Scientist: The target is an acyltransferase from Bacteroidales: MKHKFLLLYTWLIRSLLFFLPDMPLLMRLRGGLYGLGMMKCGKDFQVTHDANVKVLEKISVGDHVFIGNSSVLLGGGGIEIEDYVLIAPHVVIVSGNHTFFNGTFRFGESQLGKITLKKGSWIAANSTVTQGAVLPEASVLGANSLLNKAFNQSNALYGGVPAKWIKQL

The starting minibinder is: SMEEMIRELAEMFGLSEEEKDKVEAAVEAAENDLDEEKLENMSQEELFQYLLDYFKKNGVENLQLAMIAMAIFLVVMMQ

The predicted pose of the binder on its target:
């Protein structure tokens, strides 16, 4: 019910505002309009013109969140983005996974897992975050990395494919 | 109120007062006329075309304005 309508709403907002430049005022306008479909949306939510954010009804964002250019968020399993999270360009965040059914992955049931990006964390450019992942508070996922599990050490650098703890910051 | 929410959303899109009047009237008509259960049973393509045709028939003839009316209707209906 709600899901189908919000998918169309999301497409409409993205289409209508696509040609507006990435200035803070206009990025906040875009963030606010996406936020109307979200579980929760804080203040100063900034979304770049070509970011793609889907399944809004399962996404929560806190205050001062930024979603960089060409990033893709698919909220099917839930995505919680806490305050001051910085999502760099070309980041993929997918809270679901395809399963094998009748010889193919195309029509299998989704394996869902909530993603949590904790306060003040930074997902650096060209990285992927998959279902069930947790990036701890004040932590960095390095560029070109895959975060595929929950970590609990705050203020740390994670990186690699798959990501591992690298050092304390 | 519903009327206030529709006009606030129209203001966010930068519509003129004339455009806000048209959109408010059309969205209110859609709220009264359209059956949510019927809309939910449509495909995404059917839903877009159905709403586009509805808003054009109800005085929102410009494509961009019709898309704005659609967006406002969809989010208001979710409230």
């Amino acid at each position: 019910m709600k899901h189908k309508f919000l998918l169309l709403y999301t497409w409409l907002i993205r289409s209508l505002l696509f040609f507006l430049p990435d200035m803070p005022l206009l990025m906040r306008l875009r963030g606010g309009l996406y936020g109307l479909g979200m579980m929760k949306c804080g203040k100063d939510f900034q979304v770049t013109h070509d970011a793609n954010v889907k399944v809004l009804e399962k996404i929560s964002v806190g205050d001062h969140v930024f979603i960089g250019n060409s990033s893709v968020l698919l909220g099917g399993g839930g995505i919680e983005i806490e305050d001051y999270v910085l999502i760099a360009p070309h980041v993929v965040i997918v809270s679901g996974n395809h399963t094998f059914f009748n010889g193919t992955f195309r029509f299998g049931e989704s394996q869902l897992g909530k993603i949590t990006l904790k306060k003040g964390s930074w997902i650096a450019a060209n990285s992927t975050v998959t279902q069930g992942a947790v990036l701890p508070e004040a932590s960095v996922l390095g560029a070109n990395s895959l975060l595929n599990k929950a970590f609990n050490q705050s203020n740390a650098l994670y990186g690699g494919v798959p990501a591992k703890w690298i050092k304390q910051l | 109120s519903m009327e206030e929410m529709i006009r606030e959303l129209a203001e966010m899109f930068g519509l003129s007062e004339e455009e806000k009047d048209k959109v408010e009237a059309a969205v209110e008509a859609a709220e009264n006329d359209l059956d949510e259960e019927k809309l939910e049973n449509m495909s995404q393509e059917e839903l877009f075309q159905y709403l586009l045709d509805y808003f054009k028939k109800n005085g929102v003839e410009n494509l961009q304005l019709a898309m704005i009316a659609m967006a406002i209707f969809l989010v208001v209906m979710m409230q």

Colleague: Every structure and outcome here is computed, and none is measured.

Scientist: Binder Val75, in helix 5, touches target Tyr9 and Leu36. Is Val75 to Leu predicted to help binding, hinder it, or neither?

Colleague: Neither, really. Leucine meets the same residues, while binder Glu40 loses a hydrogen bond to target Met1's backbone. The starting design remains the baseline.

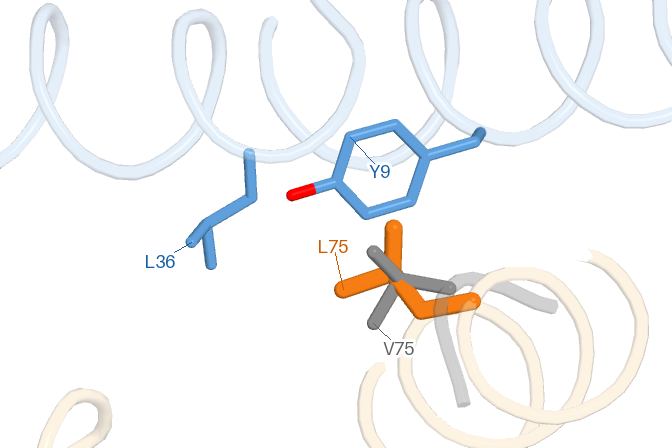
Val75 to Leu beside target Tyr9 and Leu36, with old side chains gray, new ones orange and target residues blue. Here and below, any dashes link polar atoms that lie close in one sampled model; some don't hold up in repeat predictions, and the text doesn't count them.

Scientist: Binder Met67, also in helix 5, lies against target Trp11, Leu12 and Leu16. What's the predicted outcome of Met67 to Phe?

Colleague: A reduction in binding. The ring keeps those partners, but may fit them less well than flexible methionine. Binder Glu36 also leaves target Phe5, though binder Gln44 gains a hydrogen bond to target Lys4's backbone.

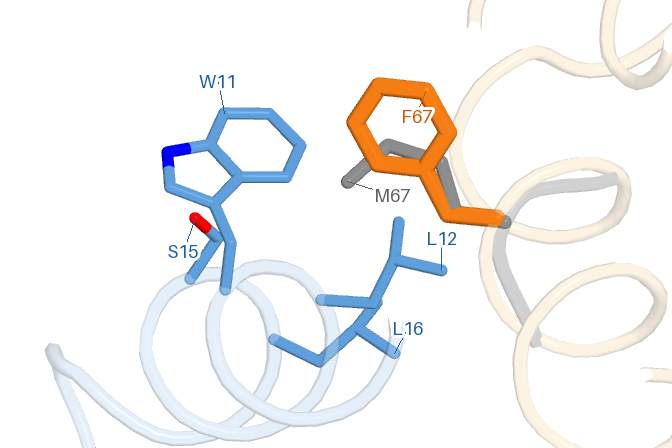
Met67 to Phe near target Trp11, Leu12, Ser15 and Leu16.

Scientist: Binder Leu9, in helix 1, grazes target Leu36, and binder Met77 touches target Phe5. What happens with Leu9 to Ile, Val75 to Leu and Met77 to Leu together?

Colleague: Predicted binding improves, and this mutant becomes the baseline. Ile9 settles against Leu36 and both new leucines keep their predecessors' partners, though binder Phe13 leaves target Ile13 and Glu40's bond to Met1 goes. Val75 to Leu was neutral alone, so the gain probably involves the other changes.

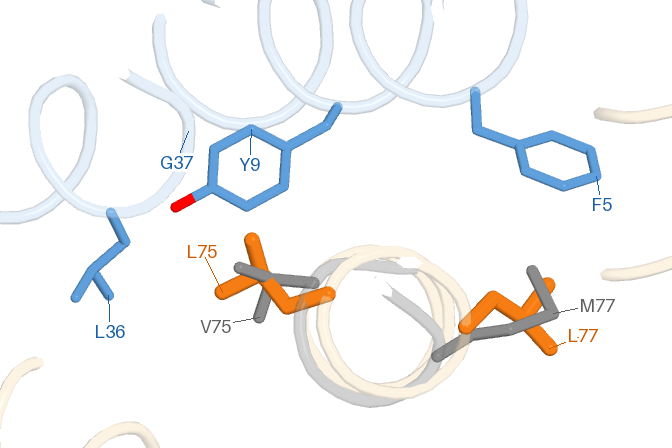
Val75 to Leu and Met77 to Leu with target Phe5, Tyr9, Leu36 and Gly37.

Scientist: Binder Phe13, in helix 1, rests on target Leu16 and Leu33. Estimate the effect of Phe13 to Arg.

Colleague: It likely impairs binding severely. Arginine hydrogen-bonds to Leu16's backbone but gives up the hydrophobic packing. Binder Ile9 loses target Leu36 and binder Met12 loses Leu33, while binder Met5 moves onto target Leu29, Gly32 and Leu33. A charge seems ill suited to this greasy patch.

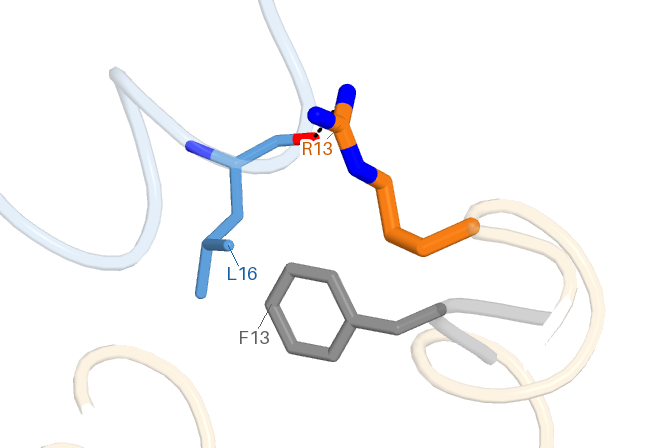
Phe13 to Arg near target Leu16, with the old binder laid onto the new pose.

Scientist: Binder Met78, near the chain's end, contacts target Lys2, Phe5 and Leu6. What do you expect from Met78 to Ala?

Colleague: Probably improved binding, and the baseline now includes it. Alanine touches only Leu6, so extra contact doesn't explain the gain. Perhaps a small side chain lets helix 5 sit more comfortably.

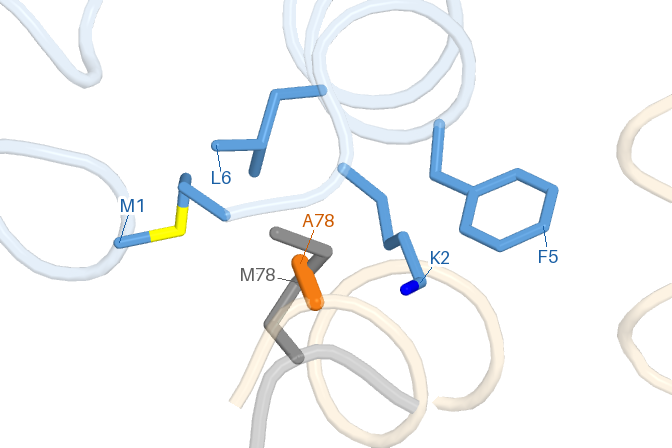
Met78 to Ala near target Met1, Lys2, Phe5 and Leu6.

Scientist: Binder Glu40, in helix 3, touches target Phe5 and makes a backbone hydrogen bond to target Lys4. Is Glu40 to Phe predicted to bind more tightly or more loosely?

Colleague: Neither; about as well as the baseline, which stands. The ring trades Phe5 for target Met1. The hydrogen bond survives, as it needs no particular side chain.

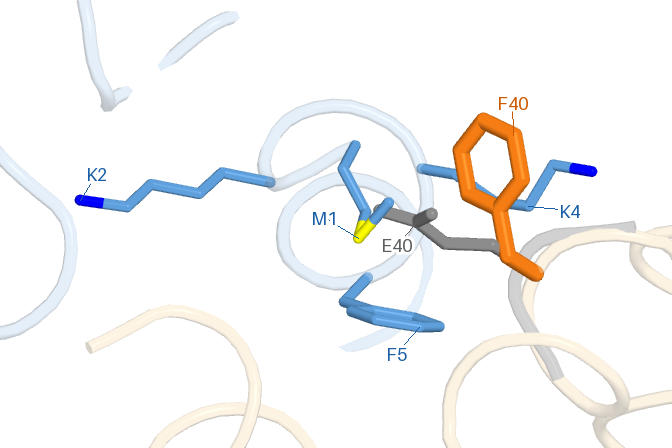
Glu40 to Phe near target Met1, Lys2, Lys4 and Phe5.

Scientist: Binder Gln44, in helix 4, hydrogen-bonds to target Lys4's backbone. What's your verdict on Gln44 to Phe?

Colleague: Neither a help nor a hindrance in the predictions, so it isn't kept. The ring meets target Leu7 and Leu8, and binder Ala78 reaches target Lys2. That packing may offset the lost bond.

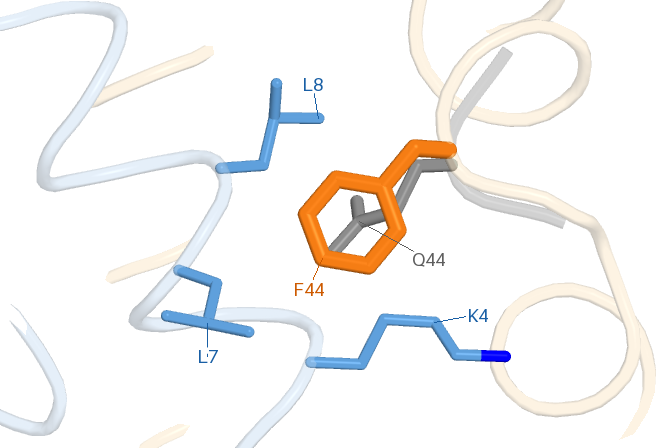
Gln44 to Phe beside target Lys4, Leu7 and Leu8.

Scientist: Binder Leu74, in helix 5, contacts target Phe5, Leu8 and Tyr9. What's the outcome of Leu74 to Val, with Gln44 to Ser at Lys4 and Ala78 to Phe at Leu6?

Colleague: A large predicted reduction. Ser44 hardly reaches Lys4, Val74 loses Leu8, and Phe78 trades Leu6 for Lys2 and Phe5. Binder Phe48 also loses Leu8, and binder Glu36 loses Phe5. Thinner packing and renewed bulk at 78 could both contribute.

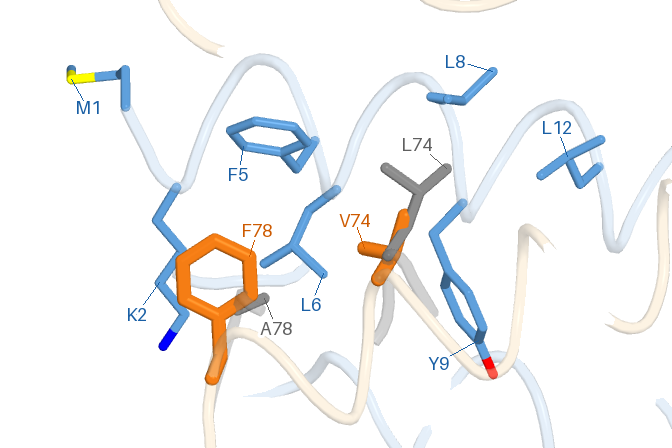
Leu74 to Val and Ala78 to Phe near target Lys2, Phe5, Leu6, Leu8 and Tyr9.

Scientist: What happens with just Leu74 to Lys, at that same cluster of Phe5, Leu8 and Tyr9?

Colleague: Predicted binding gets much weaker, with no reliable placement of the binder. Burying a charge among those hydrophobic side chains is probably too costly.

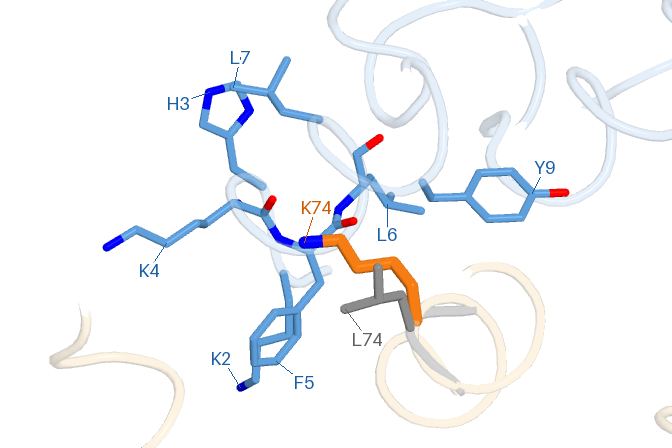
Leu74 to Lys laid onto the earlier design's pose, near target Phe5, Leu6 and Tyr9.

Scientist: Binder Gln44 bonds to Lys4, Met67 covers Trp11, Leu12 and Leu16, and Leu77 touches Phe5. Estimate the effect of Gln44 to Pro, Met67 to Ala and Leu77 to Gln.

Colleague: They likely impair binding. Pro44 makes no lasting contact and Ala67 keeps only Leu16, though Gln77 stays on Phe5 and binder Leu47 gains Lys4. Uncovering Trp11 and Leu12 is a plausible cost, but the changes can't be separated.

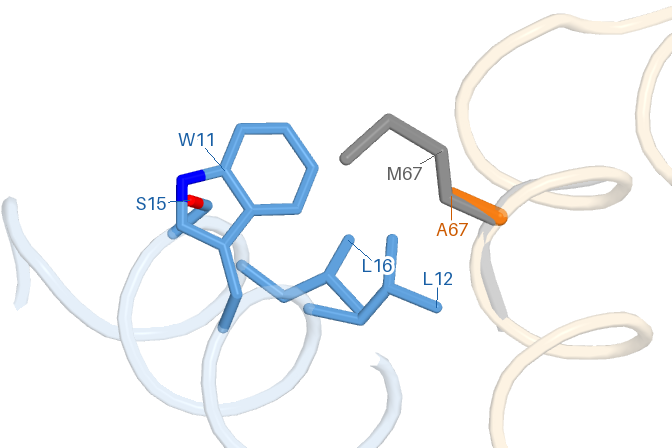
Met67 to Ala near target Trp11, Leu12, Ser15 and Leu16.

Scientist: Binder Ala71, in helix 5, sits against target Tyr9 and Leu12. What do you expect from Ala71 to Val, with Gln44 to Ile at Lys4 and Leu74 to Met at the Phe5 cluster?

Colleague: Probably diminished binding. Ile44 swaps the hydrogen bond for packing against Lys4 and Leu7, Val71 adds target Ile13, and Met74 keeps leucine's partners. The contacts offer no clear explanation, though branched valine may crowd the helix.

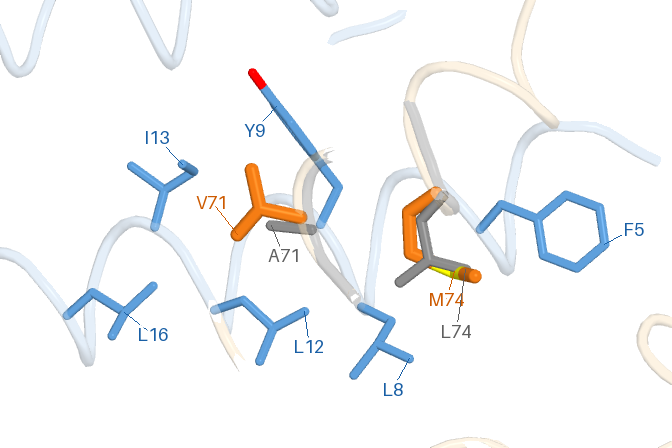
Leu74 to Met and Ala71 to Val near target Phe5, Leu8, Tyr9, Leu12 and Ile13.

Scientist: Binder Leu39, in helix 3, touches target Phe5. Is binding tighter or looser with Leu39 to Thr, Met67 to Gln and Ala71 to Pro, the latter pair both at Leu12?

Colleague: Far looser, by prediction. Thr39 only brushes Lys4 and Phe5, Gln67 only brushes Leu16, and binder Ile68 loses Leu16. Pro71 adds Ile13 but may distort helix 5, while the polar replacements probably cover the hydrophobic surface poorly.

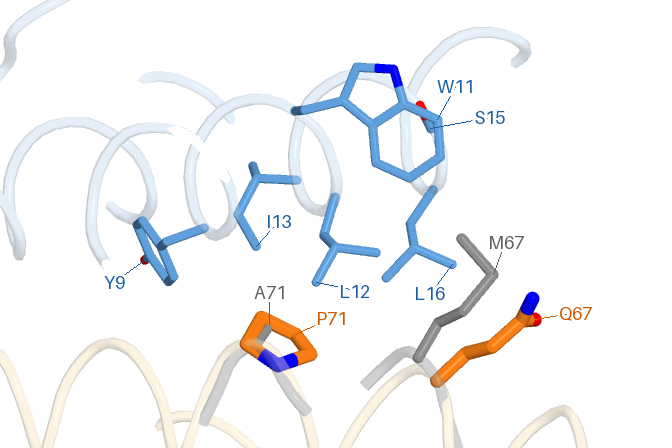
Ala71 to Pro and Met67 to Gln near target Tyr9, Trp11, Leu12, Ile13 and Leu16.

Scientist: Back at binder Glu40, with its Phe5 contact and backbone bond to Lys4, what's your verdict on Glu40 to Leu?

Colleague: Neither a predicted help nor a hindrance, so glutamate stays. Leucine keeps both interactions and adds target Met1. As with phenylalanine, the backbone seems to matter more than the side chain.

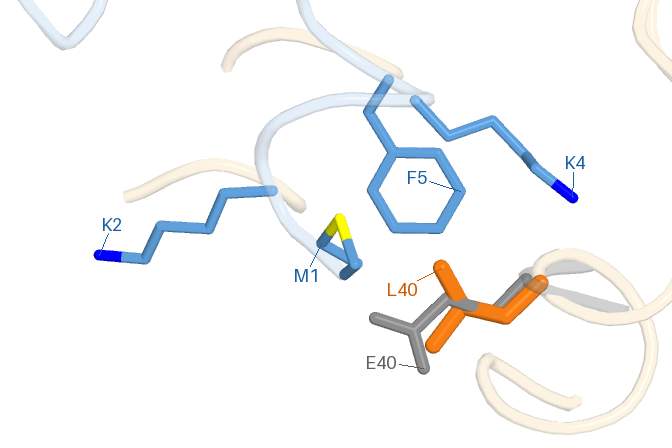
Glu40 to Leu near target Met1, Lys2, Lys4 and Phe5.

Scientist: Binder Leu47, in helix 4, touches target Phe5 and Leu8, as does Leu74. What's the outcome of Leu47 to Met and Leu74 to Tyr, with Met67 to Glu by Trp11?

Colleague: A predicted reduction. Met47 adds Lys4 and Tyr74 adds Leu12, while Leu8 gains binder Gln44 but loses binder Phe48. Glu67 leaves Trp11 and scarcely meets Leu12 or Leu16. Its charge may be the problem, though the tyrosine's bulk could matter too.

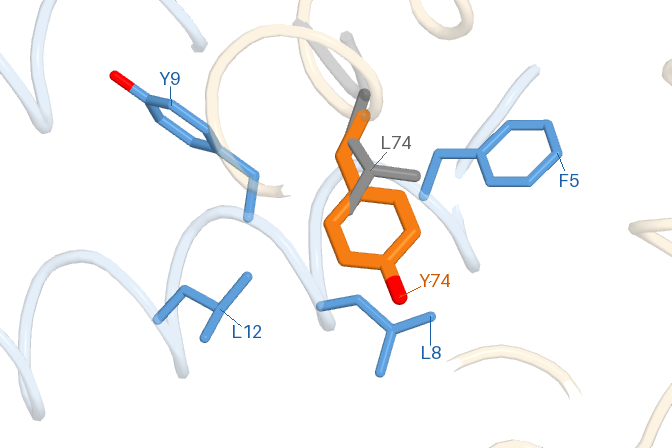
Leu74 to Tyr among target Phe5, Leu8, Tyr9 and Leu12.

Scientist: Binder Ala71 and Leu74 share target Tyr9, and Ala78 touches Leu6. What happens with Ala71 to Ile, Leu74 to Met and Ala78 to Lys?

Colleague: Predicted binding gets much weaker, and no dependable complex emerges. An earlier mutant with Met74 still docked, so I suspect bulk at 71 or the long, charged side chain at 78.

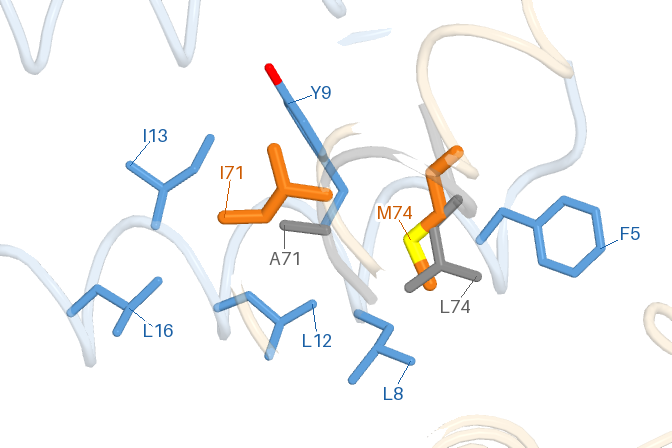
Leu74 to Met and Ala71 to Ile near target Phe5, Leu8, Tyr9, Leu12 and Ile13.

Scientist: Estimate the effect of Ala71 to Phe alone, against Tyr9 and Leu12.

Colleague: It likely impairs binding severely, and the binder's position becomes uncertain. The helices probably pass too close here to admit a ring.

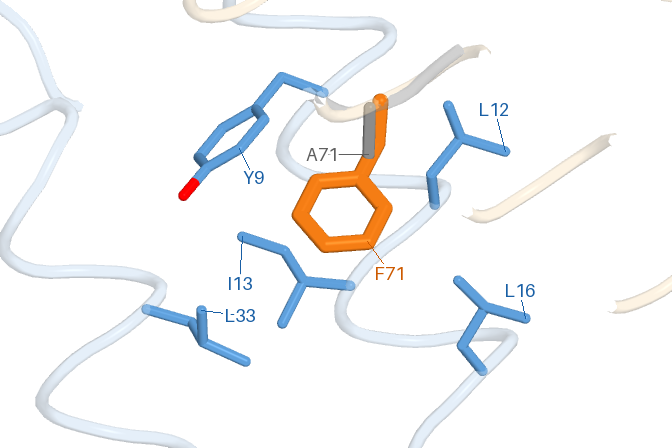
Ala71 to Phe near target Tyr9, Leu12, Ile13, Leu16 and Leu33.

Scientist: Binder Phe13 rests on Leu16 and Leu33, while Ala71 and Leu74 both meet Tyr9. What do you expect from Phe13 to Tyr, Ala71 to Ser and Leu74 to Phe?

Colleague: Probably greatly diminished binding. All keep their partners and Phe74 adds Leu12, while Leu8 again exchanges binder Phe48 for Gln44. That hardly explains so large a drop, but buried hydroxyls or crowding at 74 might.

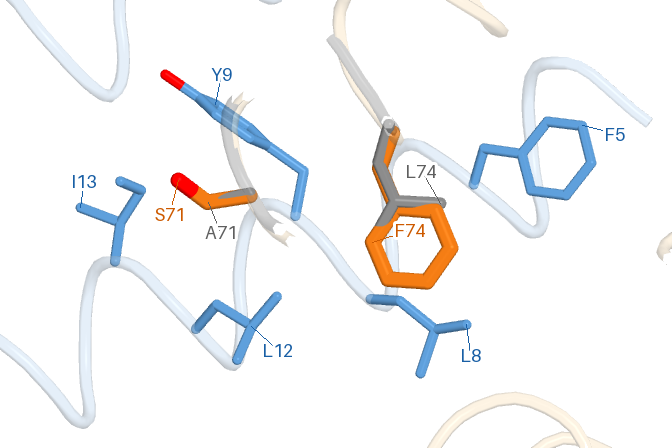
Leu74 to Phe and Ala71 to Ser near target Phe5, Leu8, Tyr9, Leu12 and Ile13.

Scientist: Which design is best overall?

Colleague: The baseline carrying Leu9 to Ile, Val75 to Leu, Met77 to Leu and Met78 to Ala. It is predicted to bind better than the starting design, with a confidently modelled interface: SMEEMIREIAEMFGLSEEEKDKVEAAVEAAENDLDEEKLENMSQEELFQYLLDYFKKNGVENLQLAMIAMAIFLLVLAQ

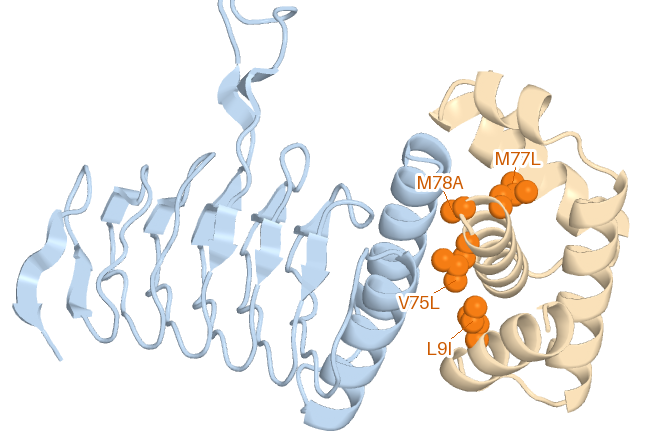
The final complex, with the target pale blue, the binder pale orange and the changed side chains as orange spheres.

Scientist: So what does this target want from a binder?

Colleague: The predictions favor close hydrophobic packing along its helical face from Phe5 to Leu16. Binder helix 5 carries much of that, with flexible Met67 over Trp11, Leu12 and Leu16, small Ala71 against Tyr9 and Leu12, Leu74 among Phe5, Leu8 and Tyr9, and small Ala78 at Leu6. Leucines suit 75 and 77, and binder Leu39, Leu47 and Phe48 add cover around Phe5 and Leu8.

In helix 1, the predictions favor hydrophobic Ile9, Met12 and Phe13 against target Leu16, Leu29, Leu33 and Leu36. Binder positions 40 and 44, near target Lys4, accept the hydrophobic replacements tried alone but gain nothing from them. Avoid charge at binder 13 and 74 and rings at 67 and 71, and be wary of polar residues at 67 or bulk at 78. Fit appears to matter more than added contact.